# Designing an antibody Fv against ribosomal protein bS6

Our target is bacterial small ribosomal subunit protein bS6: MIIERRCRMHKYEAMVIVKPDLSDEDKKILFKQIDDAIVKNGGQITQSGVWAERRKLYFPIKKFMEGIYYLSAFTAPAAAVKEVRSIFRINENILRVLFTRMDN

Our starting Fv, numbered sequentially along each chain: VH: EVQLVQSGAEVKKPGSSVKVSCKASGYTSSFTFMNWVRQAPGQGLEWMGEISSGFGDLFYAQKFQGRVTITADKSTSTAYMELSSLRSEDTAVYYCARLVPNLKRGSEKFYWGQGTTVTVSS VL: DIQMTQSPSSLSASVGDRVTITCRISENIYKNLAWYQQKPGKAPKLLIYAADNLEDGVPSRFSGSGSGTDFTLTISSLQPEDFATYYCQHYYSPPSTFGQGTKLEIK

Modelled complex:
């Protein structure tokens, strides 16, 4: 008997706040790493891009007073979000990450 | 297209409260910045506060601290601004304005509600 | 708090004139600035966002420039319908405040 487990896909957004002092090349690499982490963990990117190039932080994070806000909208099984959050937390160029679920 | 529809005009007595609603449509992101702005007759635009969904932040202009309450209901895509202890000086048009990104351009712009006239008179 | 100074407070000009309005900000806000036109009894109308992006449907005689602390709205050839009050607004951080306005009047 072959049992194939199908995980329900949910709509998510990740708001990733990154260091503002990265070069243009390093920013492109980091944004690709962000989206690739989502895809490698079973997600499908529906839209991504820079939300805000430079926005002041309410309080300093790792001594930075501002950050670049990168939004990635995607679908994924719920288990993927936990794994991706862990990956983002250890990235030294990511100041903060927030996930929200957009669907029911 | 992003649209913001506000509740209708109100006439209030001094000392009472008013609660203005702002229903949003055409925007799909869970991260939003909803702002409230007012304009008294013959005056400029005055920022009152902001609620940022997804981030969980709430900011009030110092002038209104203690009298204004800004809330949002995600299930109805509606934001609210309540102003208490009304005075005649609170007579104004009240606007909601939502900051919305354009990821294709990497930029943000505001979309405005139509405005809600609040008149405070005896 | 971020301080905004809009210049001039009022301006008289003739149809066909080139008009320049400035907005100076007390700290670097990068390109987090918008320009609005407002006519009496109407809601503000967005003209320019992100310092230099023209809003869809706004005539090309309007342009924005600047970054950091100094920003400019330019009307290249003034038309009769451009007589209004103009506001700048920053949105770098709360409070997302407005300049005091520039009233553009017919000469």
């Amino acid at each position: 008997m072959i049992i194939e487990r199908r995980c329900r896909m949910h709509k998510y957004e990740a708001m990733v706040i990154v260091k503002p002092d990265l070069s243009d090349e390093d920013k492109k690499i980091l944004f690709k790493q962000i989206d690739d982490a989502i895809v490698k963990n079973g997600g499908q990117i529906t839209q991504s891009g820079v939300w805000a190039e430079r926005r002041k932080l309410y309080f300093p994070i790792k001594k930075f007073m501002e950050g670049i806000y990168y939004l990635s909208a995607f679908t994924a099984p719920a288990a993927a979000v936990k794994e991706v959050r862990s990956i983002f937390r250890i990235n030294e160029n990511i100041l903060r990450v927030l996930f929200t679920r957009m669907d029911n | 297209e992003v649209q913001l529809v506000q509740s209708g005009a109100e006439v209030k007595k001094p000392g009472s409260s008013v609660k203005v609603s702002c229903k949003a449509s055409g925007y799909t992101s869970s991260f939003t910045f909803m702002n409230w702005v007012r304009q008294a007759p013959g005056q400029g635009l005055e920022w009152m506060g902001e609620i940022s969904s997804g981030f969980g932040d709430l900011f009030y202009a110092q002038k209104f601290q203690g009298r204004v309450t800004i809330t949002a209901d995600k299930s109805t895509s509606t934001a609210y601004m309540e102003l208490s202890s009304l005075r005649s000086e609170d007579t104004a048009v009240y606007y909601c304005a939502r900051l919305v990104p354009n990821l294709k351009r990497g930029s943000e712009k505001f979309y405005w509600g139509q405005g809600t006239t609040v008149t405070v008179s005896s | 708090d971020i301080q905004m100074t809009q210049s001039p407070s009022s301006l008289s000009a003739s149809v066909g004139d080139r008009v320049t309005i400035t907005c100076r900000i007390s700290e670097n806000i990068y390109k987090n600035l918008a320009w609005y036109q407002q006519k009496p009894g109407k809601a503000p109308k967005l003209l320019i966002y992100a310092a230099d992006n023209l809003e869809d449907g706004v005539p090309s005689r309007f342009s924005g420039s600047g970054s950091g602390t100094d920003f400019t709205l330019t009307i290249s050839s003034l038309q009769p319908e451009d007589f209004a009050t103009y506001y700048c607004q920053h949105y770098y951080s709360p409070p997302s405040t407005f300049g005091q306005g520039t009233k553009l009047e017919i000469k």

Every structure and binding outcome here is a computer prediction, not a measurement.

## The heavy-chain CDR-H1 and CDR-H2 loops

We begin with heavy-chain p.Tyr27Phe and p.Phe31Leu. Of the two, the starting design and this variant, the better predicted binder is the starting design. Tyr27 only grazes target Trp51, and its replacement makes no steady contact. Phe31 packs against target Glu13, Met15, Trp51, Leu71, Leu98 and Thr100, whereas leucine keeps just Met15. The missing ring is the likely cost, though neither change is tested alone.

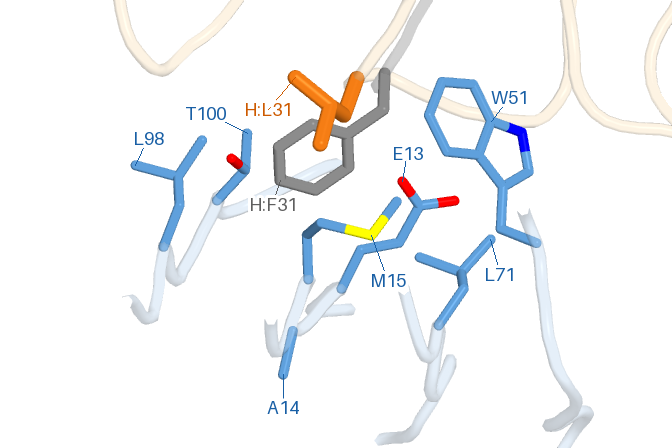
Heavy-chain p.Phe31Leu near target Met15, Trp51, Leu71 and Leu98, with the old side chain gray, the new one orange and target residues blue. Dashes in these pictures mark polar contacts in a single prediction; a bond that most other predictions lack is treated as absent in the text.

If heavy-chain p.Ser29Gly and p.Phe59Tyr were made, binding would probably be compromised. Glycine gives up the hydrogen bond from Ser29 to target Glu13, while either ring at 59 rests against target Tyr58. The lost bond is a plausible cause, but the pair cannot be separated.

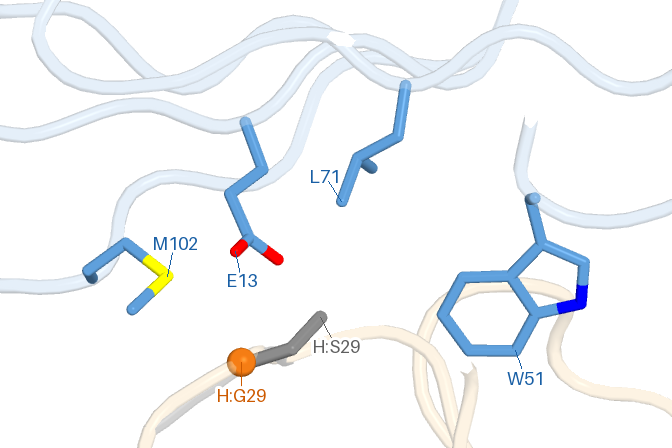
Heavy-chain p.Ser29Gly with target Glu13 and Met102.

## The light chain and the target's Arg54–Lys56 loop

The light-chain p.Ser93Pro variant is compared with the current lead, still our starting design, and its predicted binding is worse. Both residues pack on target Lys56, but the neighbors suffer. Light-chain Asn32 loses its hydrogen bond to the backbone of target Arg54. Light-chain Tyr92 leaves Arg54 and bonds differently to the Lys56 backbone. Proline's rigidity may distort this part of CDR-L3.

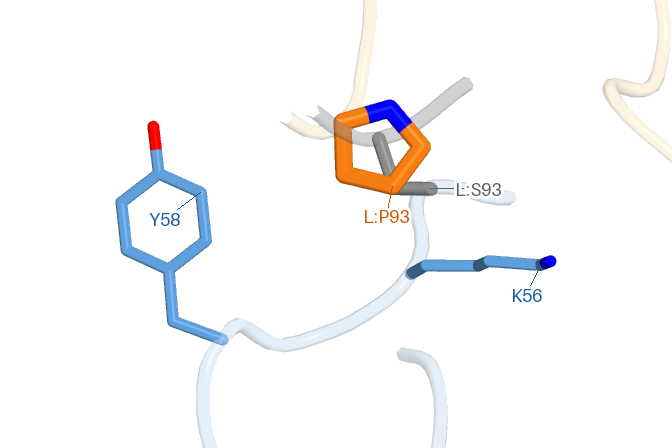
Light-chain p.Ser93Pro with target Lys56 and Tyr58.

Light-chain p.Tyr92Trp strengthens predicted binding, and this variant becomes the current lead. Tyrosine packs on target Arg54, Arg55 and Lys56 and hydrogen-bonds to Glu66 and the Lys56 backbone. Tryptophan forgoes those bonds but packs against all four residues. Its broader ring probably suits the long arms of these charged side chains.

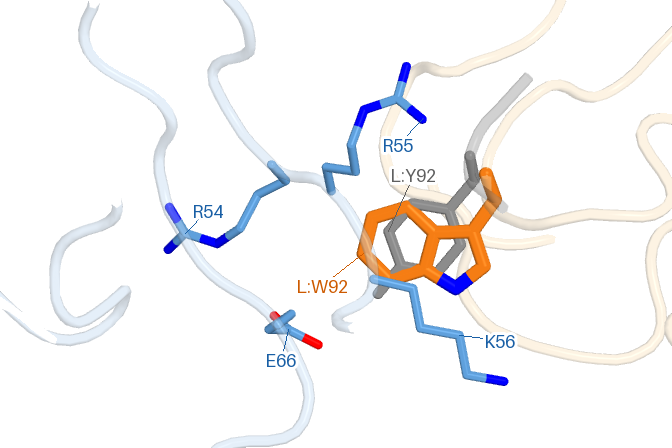
Light-chain p.Tyr92Trp with target Arg54, Arg55, Lys56 and Glu66.

## The edges of the interface

For heavy-chain p.Ser107Thr, the prediction is a wash, so the current lead stands. Serine and threonine in this CDR-H3 position both merely brush target Trp51, leaving the added methyl group little to do.

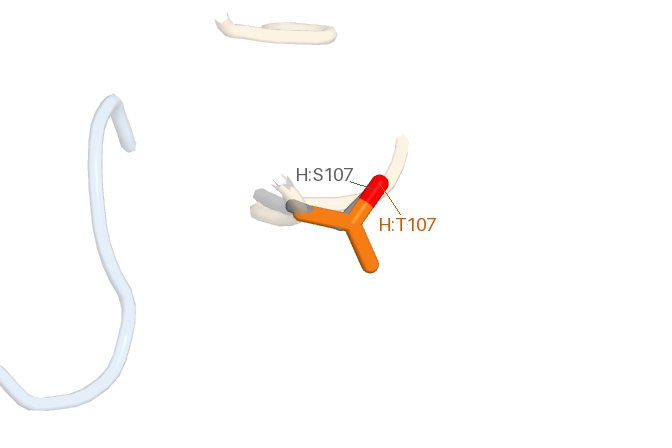
Heavy-chain p.Ser107Thr, with no target residue close enough to be drawn.

Between the current lead and light-chain p.Tyr30Phe, neither is the better predicted binder, and we keep tyrosine. In CDR-L1, Tyr30 packs on target Arg54 and Glu66 and hydrogen-bonds to Glu66. Phenylalanine retains only Arg54, which suggests that the hydroxyl is dispensable.

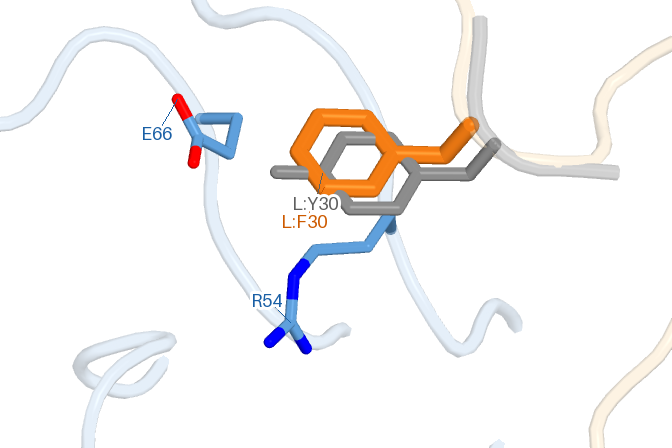
Light-chain p.Tyr30Phe with target Arg54 and Glu66.

With light-chain p.Tyr30Asp instead, we would expect binding to suffer. Aspartate also keeps target Arg54 and loses Glu66, so contacts alone do not distinguish it from phenylalanine. It offers less packing surface, however, and its negative charge may be unwelcome near Glu66.

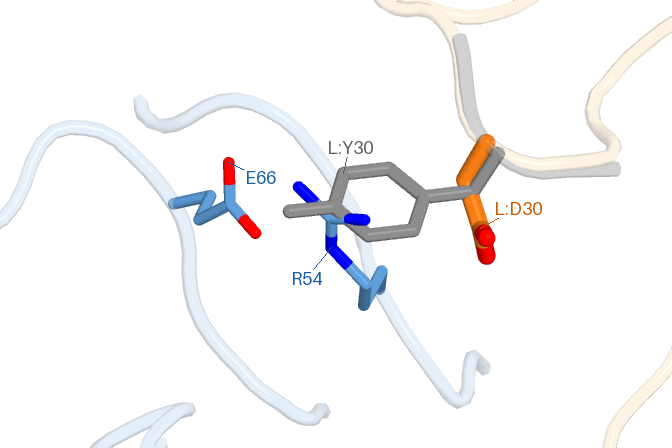
Light-chain p.Tyr30Asp with target Arg54 and Glu66.

## Around target Trp51 and Tyr58

We next set heavy-chain p.Pro101Trp with light-chain p.Trp92Gln against the current lead, and modelled binding comes out worse. Pro101 packs on target Trp51, and tryptophan also reaches Gln47, Gly49 and Leu71. Gln92 trades the ring's broad packing for hydrogen bonds to the backbone of target Glu53 and Arg54. The whole pose shifts, and heavy-chain Phe31 loses target Trp51. Either change could be responsible, and new contacts are clearly no guarantee of a better prediction.

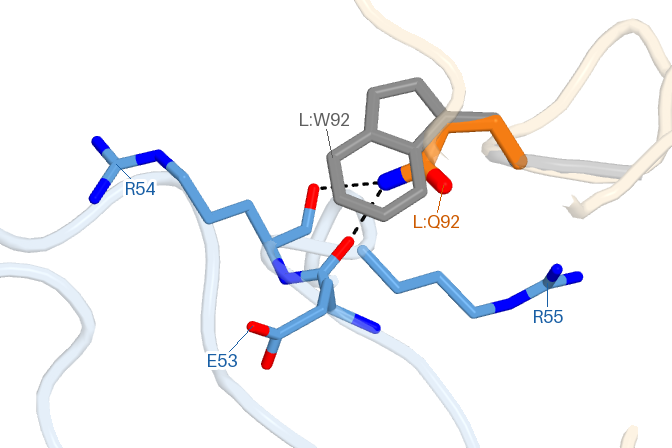
Light-chain p.Trp92Gln with target Glu53, Arg54 and Arg55, the old binder laid onto the new pose.

Heavy-chain p.Pro101Ile greatly weakens predicted binding. Isoleucine still packs on target Trp51, but heavy-chain Phe31 loses its packing there, and heavy-chain Glu108 loses its hydrogen bond to the same tryptophan. Proline probably holds CDR-H3 in a shape that lets its neighbors engage.

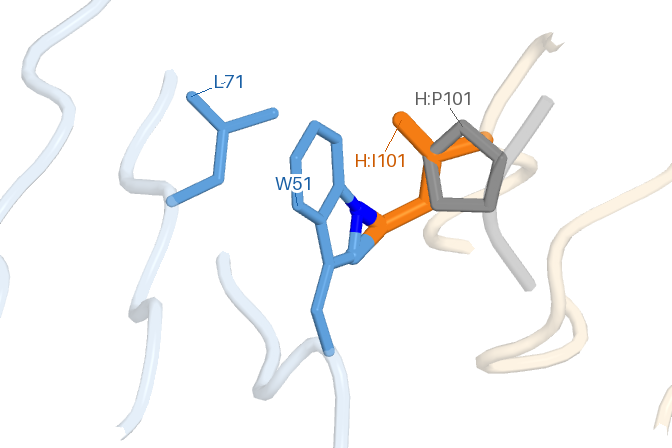
Heavy-chain p.Pro101Ile with target Trp51 and Leu71.

Heavy-chain p.Gly54Ser with p.Phe59Trp is a probable impairment. Gly54 skims target Leu98 and Thr100, and serine skims only Leu98. The larger ring at 59 still meets target Tyr58, while heavy-chain Phe33 loses target Arg55. Added bulk may unsettle CDR-H2, but we cannot say which change matters.

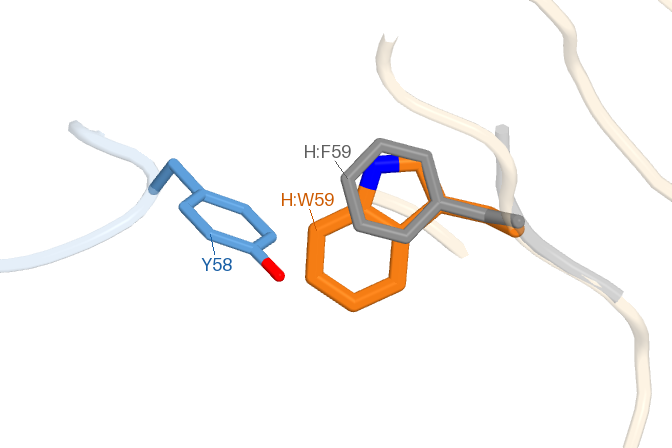
Heavy-chain p.Phe59Trp with target Tyr58.

Now take heavy-chain p.Ser107Thr with p.Glu108Asn. The better predicted binder is the variant, which becomes the current lead with both changes. Thr107 only brushes target Val50 and Trp51. Glu108 hydrogen-bonds to target Trp51 and forms a salt bridge with Arg55, whereas asparagine gives up the bridge, packs on Trp51 and bonds to its backbone. Heavy-chain Leu99 also gains packing on target Trp51, though heavy-chain Phe31 loses it.

Since Thr107 alone makes no difference, Asn108 is the likelier source of the gain, perhaps with help from its neighbor. A neutral amide is well suited to pairing with the exposed backbone of a strand.

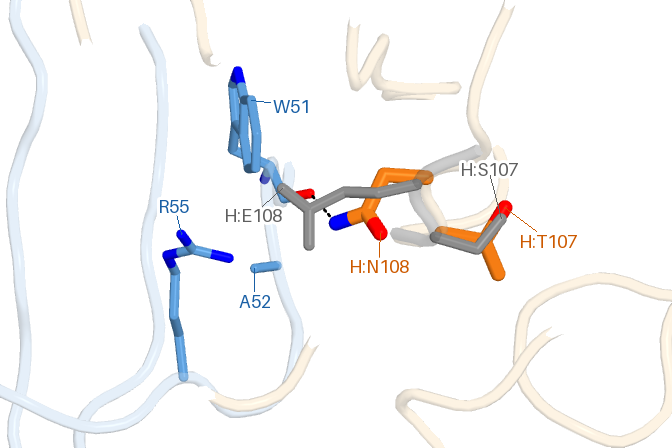
Heavy-chain p.Glu108Asn and p.Ser107Thr with target Trp51, Ala52 and Arg55.

If heavy-chain p.Asp57Thr were made, binding would probably improve, so we carry it into the current lead. Aspartate packs on target Tyr58, yet threonine has no lasting contact with the target. Elsewhere, heavy-chain Phe31 gains a backbone hydrogen bond to target Trp51. The local contacts do not explain the gain, which may come from subtly repositioned loops.

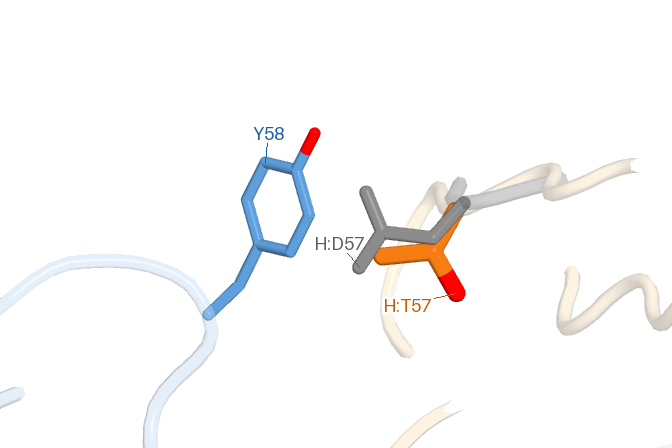
Heavy-chain p.Asp57Thr with target Tyr58.

## Polar contacts across the site

Against the current lead, heavy-chain p.Ser29Thr is judged equivalent in predicted binding and is not adopted. Both hydroxyls hydrogen-bond to target Glu13, which may be what matters here. Heavy-chain Ser30 loses its bond to target Thr100, and heavy-chain Leu103 slips off target Trp51, at no evident cost.

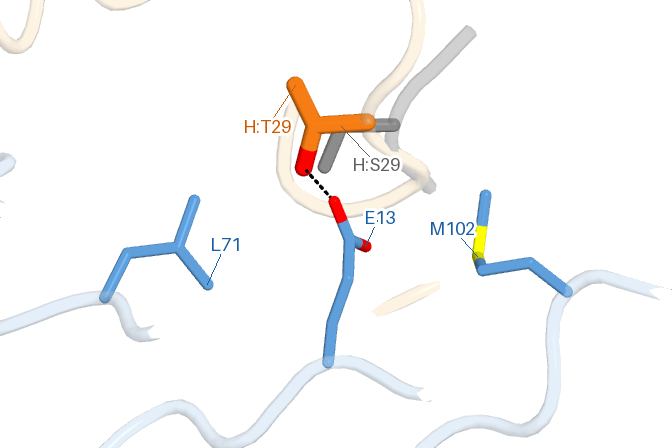
Heavy-chain p.Ser29Thr with target Glu13, Leu71 and Met102.

Heavy-chain p.Asn108Gln leaves predicted binding essentially unchanged, so asparagine stays. The longer amide keeps the packing on target Trp51 and the bond to its backbone, and also reaches Ala52. Heavy-chain Phe55 gains contact with target Trp51 as heavy-chain Leu99 loses it. The amide group appears to matter more than its reach.

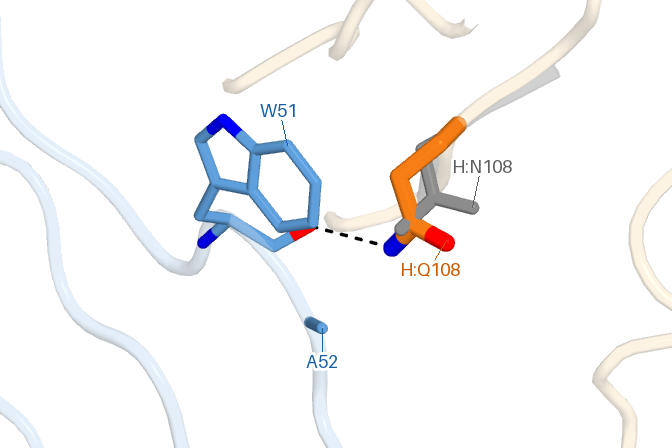
Heavy-chain p.Asn108Gln with target Trp51 and Ala52.

Heavy-chain p.Ser30Pro with light-chain p.Tyr30Arg is a probable wash, and the current lead is unchanged. Proline swaps serine's hydrogen bond to target Thr100 for packing on Thr100 and Met102. Arginine replaces tyrosine's hydrogen bond to target Glu66 with a salt bridge and still packs on Arg54, but now sets like charges side by side. Gains and losses may cancel, within or between the two changes.

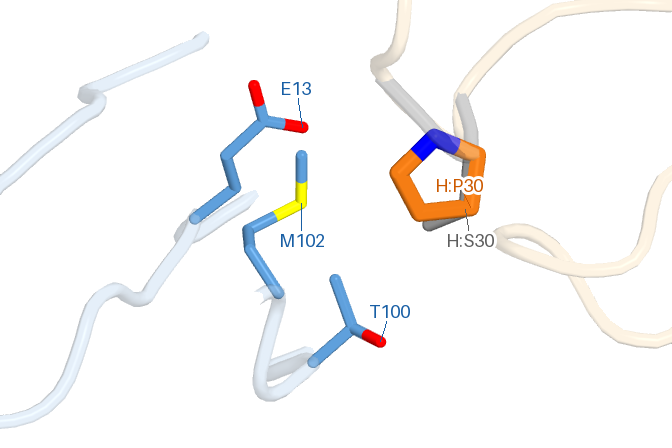
Heavy-chain p.Ser30Pro with target Glu13, Thr100 and Met102.

## What bS6 asks of a binder

The best design carries heavy-chain p.Asp57Thr, p.Ser107Thr and p.Glu108Asn with light-chain p.Tyr92Trp. It is predicted to bind far better than the start, with a confidently modelled interface.

Its sequence: VH: EVQLVQSGAEVKKPGSSVKVSCKASGYTSSFTFMNWVRQAPGQGLEWMGEISSGFGTLFYAQKFQGRVTITADKSTSTAYMELSSLRSEDTAVYYCARLVPNLKRGTNKFYWGQGTTVTVSS VL: DIQMTQSPSSLSASVGDRVTITCRISENIYKNLAWYQQKPGKAPKLLIYAADNLEDGVPSRFSGSGSGTDFTLTISSLQPEDFATYYCQHYWSPPSTFGQGTKLEIK

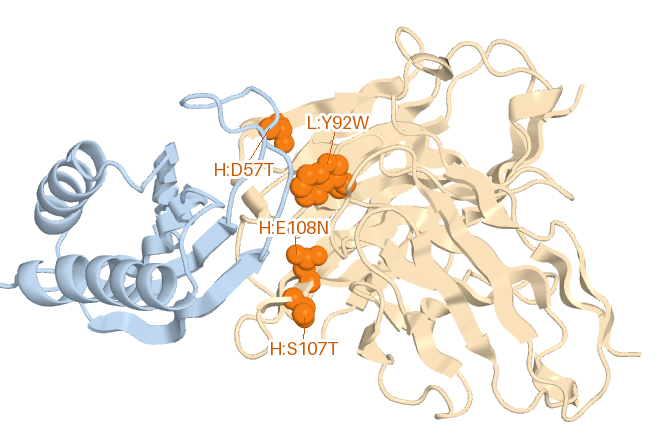
The final complex, with the target pale blue, the binder pale orange and side chains that differ from the start as orange spheres.

On the target's strands, the predictions favor hydrophobic cover. Heavy-chain Phe31 and Phe55 lie over target Met15 and Leu98, while heavy-chain Phe33, Leu99, Pro101 and Leu103 gather around target Trp51. They also favor a neutral amide at heavy-chain 108 for the Trp51 backbone, threonine over aspartate at heavy-chain 57, and probably a small hydroxyl at heavy-chain 29 for target Glu13.

Along the target's Arg54–Lys56 loop, they favor broad aromatic packing, with tryptophan at light-chain 92 and tyrosine or phenylalanine at light-chain 30. Light-chain Glu27 supplies a salt bridge to target Lys56, and heavy-chain Phe59 covers target Tyr58.

They argue against replacing heavy-chain Pro101, or placing proline at light-chain 93 or aspartate at light-chain 30. On the weaker evidence of paired changes, they also discourage shrinking heavy-chain Phe31 or enlarging heavy-chain Gly54 and Phe59.